Side-chain swaps in a nanobody against a bacterial IPT/TIG domain-containing protein

Target, the IPT/TIG domain-containing protein: MRKLAATIVIMLIASCGGSGLDPYPNDVPTHSPPLITRIDPESASPGDTVTIYGLGYSIIPAYNLVTFGSVSAVADSYDFLDPGSDGEFEILTVVIPDDVEAGINPVMVTVHRITSNDDVSIDIIP

Starting nanobody, numbered sequentially along its chain: EVQLVESGGGVVQPGGSLRLSCVASRIIVGLYIMAWYRQTPGNQRDWLATILSDGRTYYADSVKGRFTVSRDNAKNTVYLQMNSLRPEDTALYYCRDMNNNYWGQGTLVTVSS

A model of the two together, with the target as the first chain:
């Protein structure tokens, strides 16, 4: 149906306007990606609390979306470490969701729709 | 392709000051977490200072109060102002883009009488 062009255009426009996506390509993000430096403990079970060390997190805990593999939760707390010894300056705590799959899961933090590095992982033990 | 070029190193007496510059190409320094490190022979690189895109800054205890990191976005440049220099500050100083893991080649600072 060619009238779908108007409907599809509305859908495409809504897609462009509704997701908050920045224009592509060549657009520059408005904020730096968060950086995860380590996670402690490096193995844990669903329901456990883990600490995510890094930089560029939101100071409002609930604005930090933590993703374990394909499953997400908001952070429970934010804190700022004195950076004097280790170089880790910001901490999130988060409870591992019940439905995270066992095994090695990449951990990511998303703040204001910008997602961190994905090269820090946790081993989830049933 | 990405280049971070440090400059401003040299020889200075204890108690002196230097300002290091890190000029970037092919990245915009204001959009990334930028940091300064230093290295002495036989040791790993030590983190010194970080500046985030939103302007927050962080410092290692060893340099807090003596060193200041800053950024000039118009010049695509990150600075390290080093005051009250000590012989133990003698090192090769590196600029780093922490998000993309780019390093400069370093600039040598020697603090001696």
């Amino acid at each position: 149906m060619r009238k779908l062009a108007a409907t599809i255009v509305i859908m495409l426009i809504a897609s462009c306007g509704g997701s908050g996506l920045d224009p592509y390509p060549n657009d520059v993000p408005t904020h730096s990606p968060p950086l995860i430096t380590r996670i402690d403990p490096e193995s844990a079970s669903p329901g456990d609390t883990v600490t995510i060390y890094g930089l560029g997190y939101s100071i409002i805990p609930a604005y930090n979306l933590v993703t374990f593999g394909s499953v997400s939760a908001v952070a429970d707390s934010y804190d700022f470490l004195d950076p004097g010894s280790d170089g880790e300056f910001e901490i999130l705590t988060v409870v591992i969701p019940d439905d995270v799959e066992a095994g090695i899961n990449p951990v990511m933090v998303t703040v204001h729709r910008i997602t961190s590095n994905d090269d820090v992982s946790i081993d989830i033990i049933p | 392709e990405v280049q971070l070029v440090e400059s401003g190193g040299g020889v200075v007496q204890p108690g002196g000051s230097l300002r290091l510059s890190c000029v970037a190409s092919r990245i915009i320094v204001g959009l990334y977490i930028m940091a300064w490190y230093r290295q002495t022979p036989g040791n790993q690189r030590d983190w010194l200072a970080t500046i985030l895109s939103d302007g927050r800054t962080y410092y290692a205890d060893s340099v807090k109060g003596r060193f200041t990191v800053s950024r000039d976005n118009a010049k695509n440049t990150v600075y390290l102002q080093m005051n009250s220099l000590r012989p133990e500050d003698t090192a090769l100083y590196y600029c780093r883009d922490m998000n993309n893991n780019y390093w400069g080649q370093g600039t040598l600072v020697t603090v001696s009488s």

All structures and outcomes here are computed predictions, and none is a laboratory measurement.

1. R56K, in the nanobody's CDR2, ranks worse than the starting design. The arginine forms a salt bridge with target E90 and a hydrogen bond to the backbone of target Y57, whereas the lysine mutant cannot be placed reliably. Lysine keeps the charge, so arginine's reach and branched hydrogen-bonding group probably matter too.

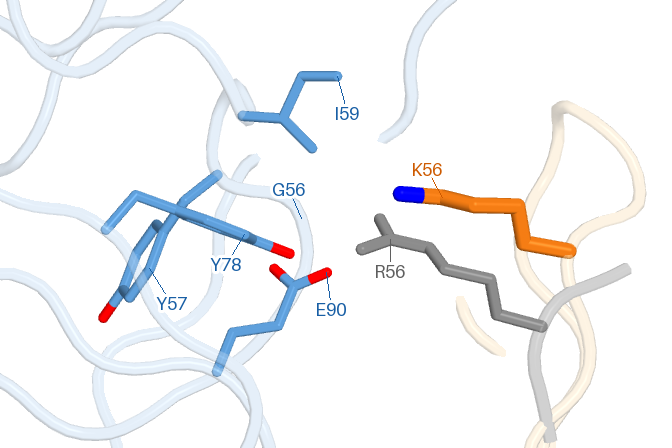
R56K near target Y57, Y78 and E90, with the old side chain in gray, the new one in orange and target residues in blue. The close-ups each come from a single predicted structure, whose polar contacts are dashed; only those that persist from model to model count as bonds in the text.

2. T50F, in CDR2, leaves the ranking about the same and is not kept. Threonine only grazes target L55 and F89, while phenylalanine rests against both, and nanobody Y58 gains contact with target E90. However, nanobody W47 loses target P83 and nanobody M98 loses target L55, which may cancel the gains.

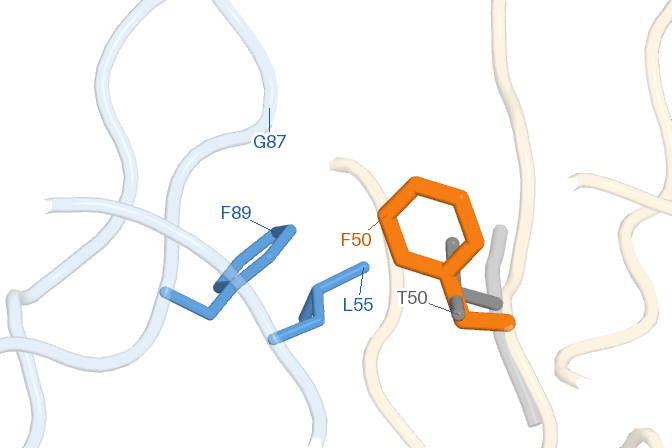
T50F beside target L55, G87 and F89.

3. Y58L, also in CDR2, is predicted to weaken binding. The tyrosine lies against a hydrophobic patch of target L55, F80 and F89. Leucine merely brushes target L55 and E88, and nanobody W47 loses target F89, suggesting that hydrophobicity alone cannot replace the ring.

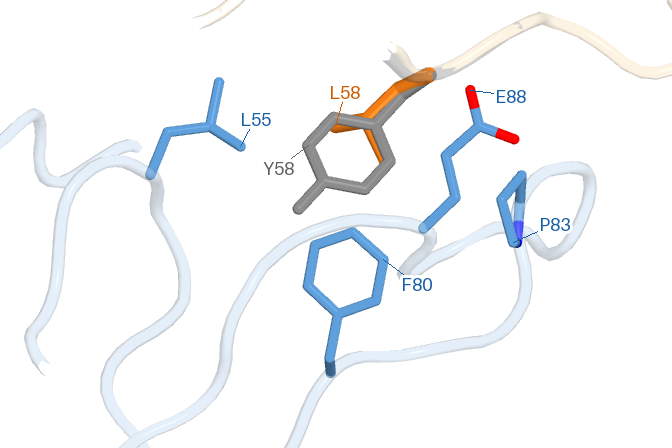
Y58L near target L55, F80 and E88, with the old binder laid onto the new pose.

4. Y58E ranks far worse than the starting design. The tyrosine's hydrophobic contacts give way to a complex with no dependable arrangement. A carboxylate plausibly suits this spot poorly, since it would face nonpolar side chains and lie near the target's acidic E90.

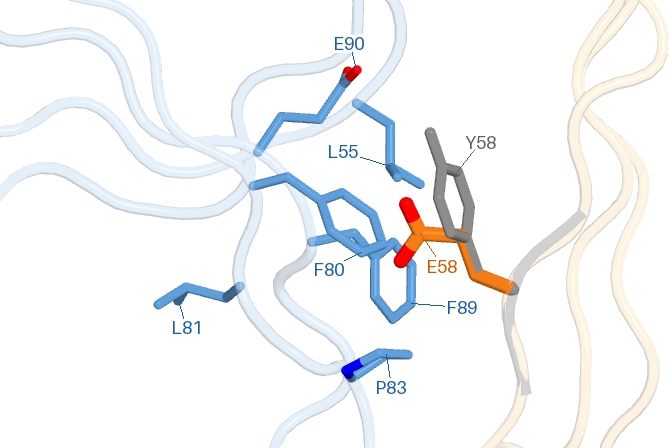
Y58E laid onto the earlier design's pose, near target L55, F80, F89 and E90.

5. The CDR1 swap I33F is predicted to impair binding. Isoleucine sits against target L55, and with phenylalanine the nanobody's placement becomes uncertain. Both are hydrophobic, so the ring may be too large or too flat for the space.

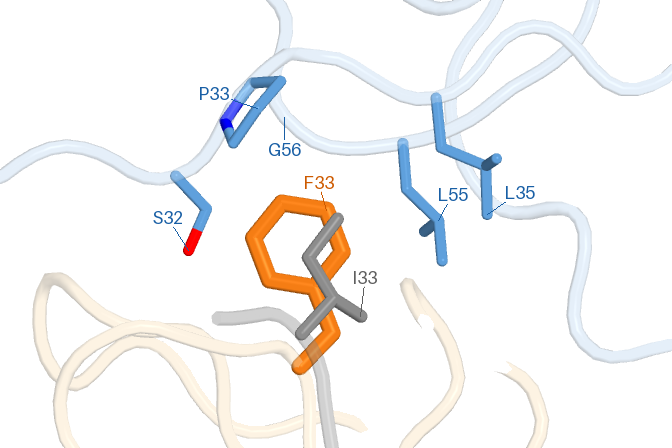
I33F among target P33, L35 and L55.

6. With L52I, in CDR2, the design ranks worse. Leucine makes only glancing contact with target L55 and G56, yet the mutant has no convincing docked position. Such light contacts do not explain the result.

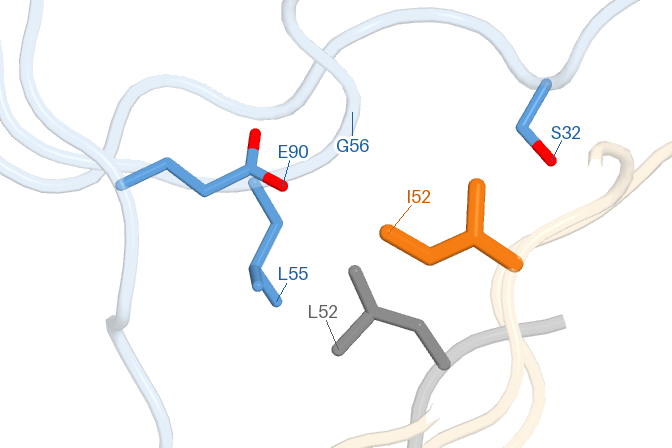
L52I near target S32, L55 and G56.

7. Y58T ranks about level with the starting design, which remains the best design so far. Of the tyrosine's partners, threonine keeps only target F89, and the nanobody shifts. Its W47 loses target F89 while its Y37 gains a hydrogen bond to target D86, perhaps offsetting the lost packing.

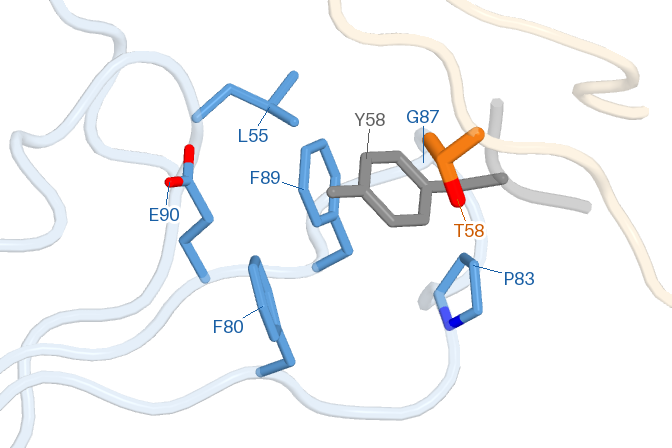
Y58T with target L55, F80 and F89.

8. R56G is predicted to weaken binding greatly. Glycine has no side chain to reach target E90 or the backbone of target Y57, and no reliable complex emerges. The setback is larger than with lysine, consistent with both charge and shape contributing here.

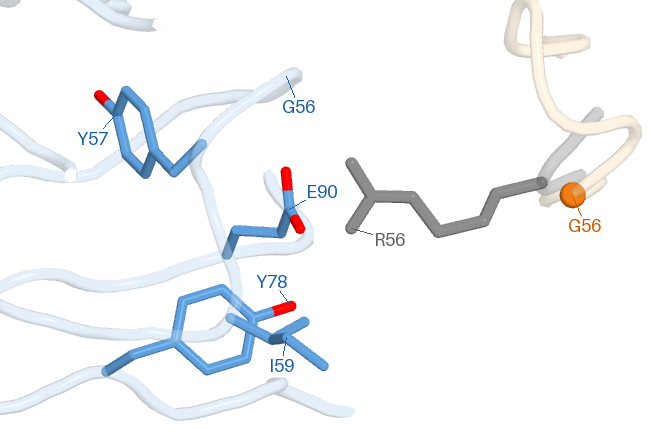
R56G near target Y57, I59, Y78 and E90.

9. Y58G ranks better and becomes the best design so far. Glycine gives up the ring's packing and scarcely meets target F89, which nanobody W47 also loses, but nanobody L52 now settles against target L55 and F89. Removing the side chain may let CDR2 fit more closely, in a way that leucine, glutamate and threonine do not allow.

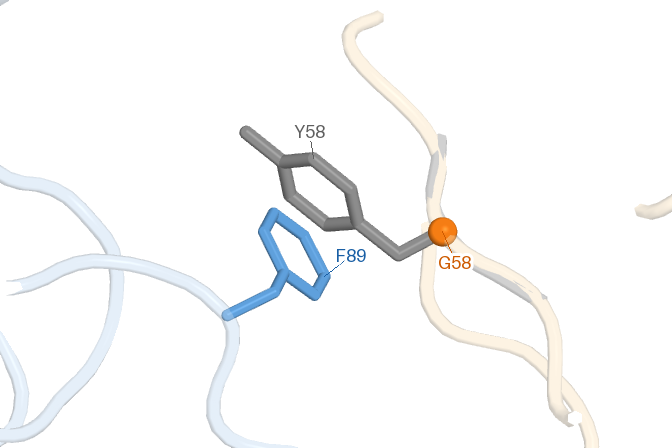
Y58G beside target F89, with the old binder laid onto the new pose.

10. Adding Y32L, in CDR1, is predicted to improve binding, so Y32L/Y58G is carried forward. Tyrosine leans on target P33, whereas leucine only skims target S32. The contacts offer no clear reason for the gain, though they suggest that the ring is dispensable.

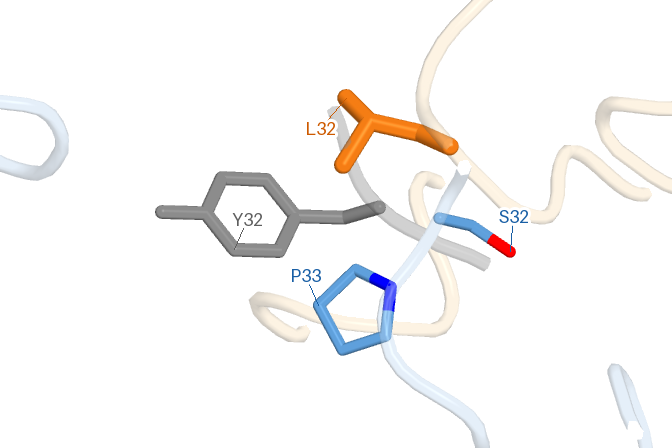
Y32L next to target S32 and P33.

11. T50I ranks far worse than the best design so far. By now the threonine is in contact with target F89, and isoleucine leaves the docking unresolved. Size alone is a doubtful explanation, because phenylalanine is tolerated in the starting design. Isoleucine's shape may be the trouble, or the space may have tightened since then.

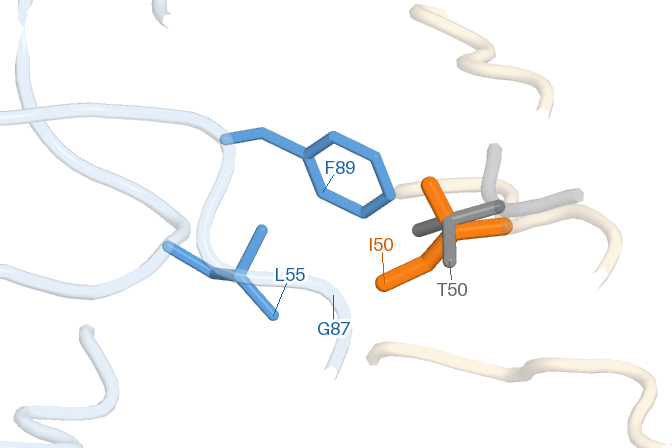
T50I beside target L55, G87 and F89.

12. L31Y, in CDR1, is predicted to impair binding severely. Leucine nestles against the target's loop residues P29 and T30. Tyrosine keeps only the latter and the nanobody moves, as though the longer, rigid side chain cannot fit the original arrangement.

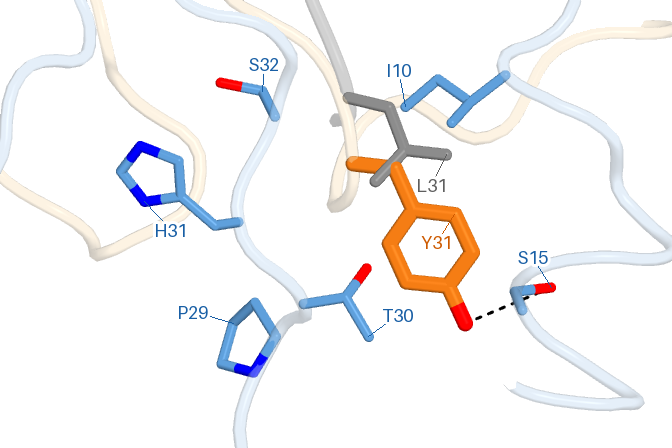
L31Y along target P29, T30, H31 and S32.

13. I28D, also in CDR1, is predicted to strengthen binding, making I28D/Y32L/Y58G the best design so far. Isoleucine touches target V9, while aspartate has no consistent partner on the target. No new contact accounts for the improvement, although a polar side chain may be more comfortable here if it faces water.

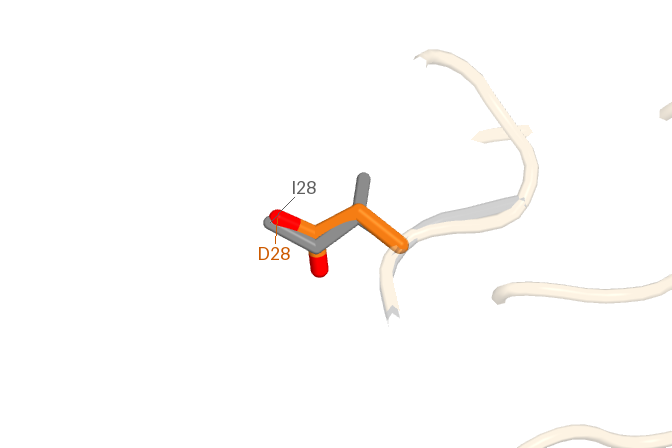
I28D with the old binder laid onto the new pose and no target residue close enough to draw.

14. L52I, now made in this triple mutant, again ranks worse. Isoleucine keeps leucine's contacts with target L55 and F89 and adds target G56, but nanobody R56 loses target I59. Branching closer to the backbone may disturb CDR2, which would fit the outcome in both backgrounds.

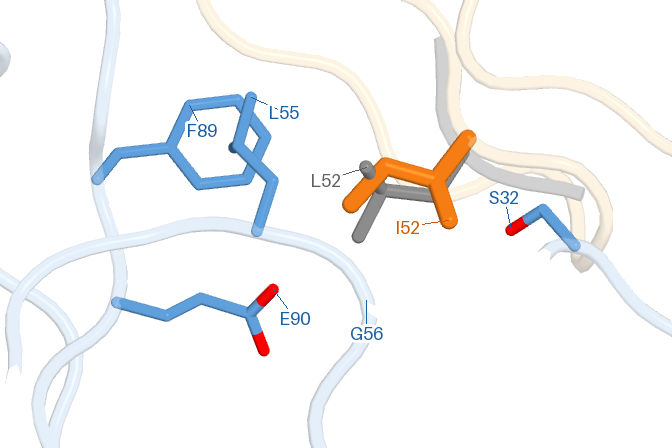
L52I among target L55, G56 and F89.

15. The CDR3 swap N99T ranks far worse. Asparagine hydrogen-bonds to the backbone of target P33, while the shorter threonine only rests against that residue. Nanobody L31 and S53 also lose target H31, and nanobody R56 loses target I59. This spread of losses suggests that the hydrogen bond helps position the other loops.

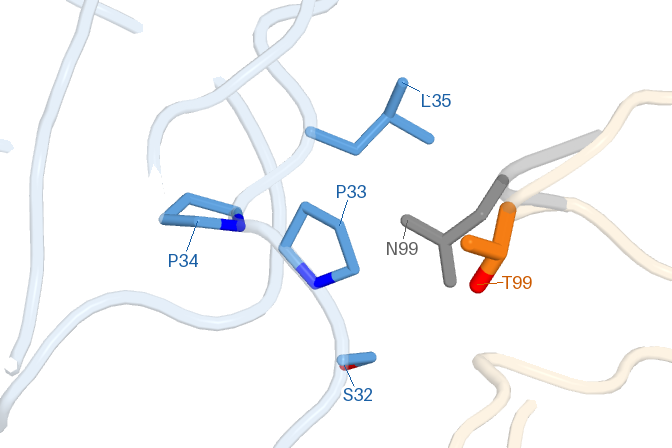
N99T near target P33, P34 and L35.

16. Y59V, in CDR2, leaves predicted binding essentially unchanged and is not carried forward. Both side chains make only marginal contact with target P83, so this position appears to contribute little.

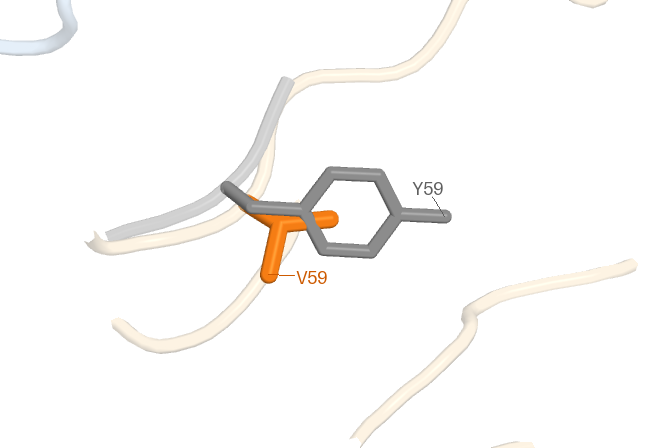
Y59V, with no target residue close enough to draw.

17. S53Q, in CDR2, is predicted to weaken binding sharply. Serine fits against target H31 and S32 and hydrogen-bonds to both the backbone and the side chain of the latter. Glutamine touches and hydrogen-bonds to both residues, but the backbone bond is gone and nanobody L31 loses target H31. The longer side chain probably holds the target loop at a less favorable distance.

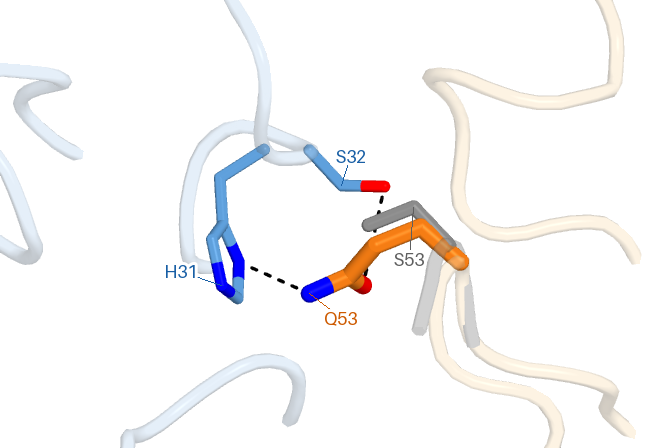
S53Q facing target H31 and S32.

18. R56Y ranks worse than the best design so far. Here arginine pairs with target E90, lies along target I59, and hydrogen-bonds to target Y78 and the backbone of target Y57. Tyrosine instead meets target R2, F80 and F89, and this packing apparently cannot make up for the lost polar network.

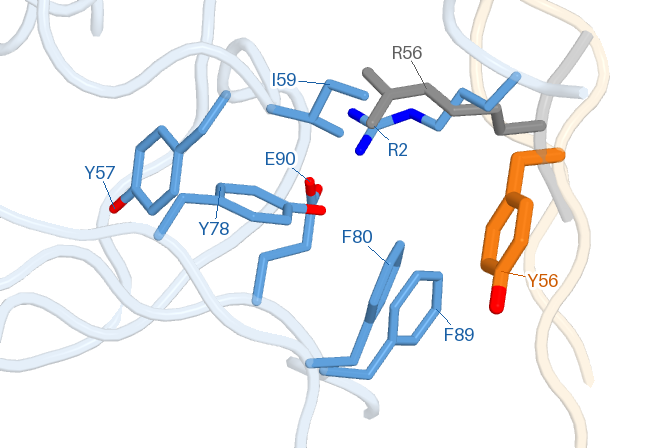
R56Y with target R2, Y78, F80, F89 and E90.

The best design overall carries I28D/Y32L/Y58G. It ranks far better than the starting nanobody, and its interface is predicted with confidence.

Final sequence: EVQLVESGGGVVQPGGSLRLSCVASRIDVGLLIMAWYRQTPGNQRDWLATILSDGRTGYADSVKGRFTVSRDNAKNTVYLQMNSLRPEDTALYYCRDMNNNYWGQGTLVTVSS

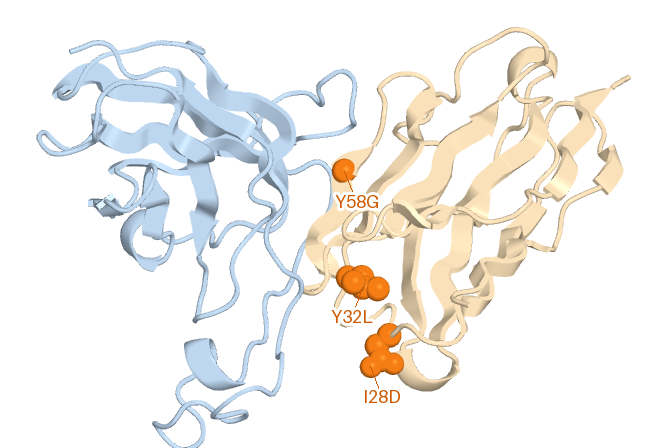
The whole final complex, with the target in pale blue, the nanobody in pale orange and the swaps I28D/Y32L/Y58G as orange spheres.

Against this target, the predictions favor precisely sized polar side chains that reach its backbone. Nanobody R56 bonds to the backbone of target Y57 while also engaging target Y78 and E90, and lysine, glycine and tyrosine all rank worse there. Nanobody S53 and N99 hold the backbone of target S32 and P33, respectively. Lengthening the serine to glutamine or replacing the asparagine with threonine carries a large predicted cost.

Around these anchors, the predictions mostly favor moderate-sized side chains for packing. Nanobody I33, L52 and M98 cover target L55, nanobody T50 and L52 join framework W47 around target F89, and nanobody L31 follows the target loop from P29 to H31. Swaps to avoid are tyrosine at nanobody position 31, phenylalanine at 33, and isoleucine at 50 or 52.

Elsewhere on the nanobody, the predictions favor giving up some contact, with glycine at 58, leucine at 32 and aspartate at 28, while position 59 tolerates valine. At 58, beside the target's hydrophobic patch, having no side chain ranks best among the options tried, and glutamate is the one most to avoid.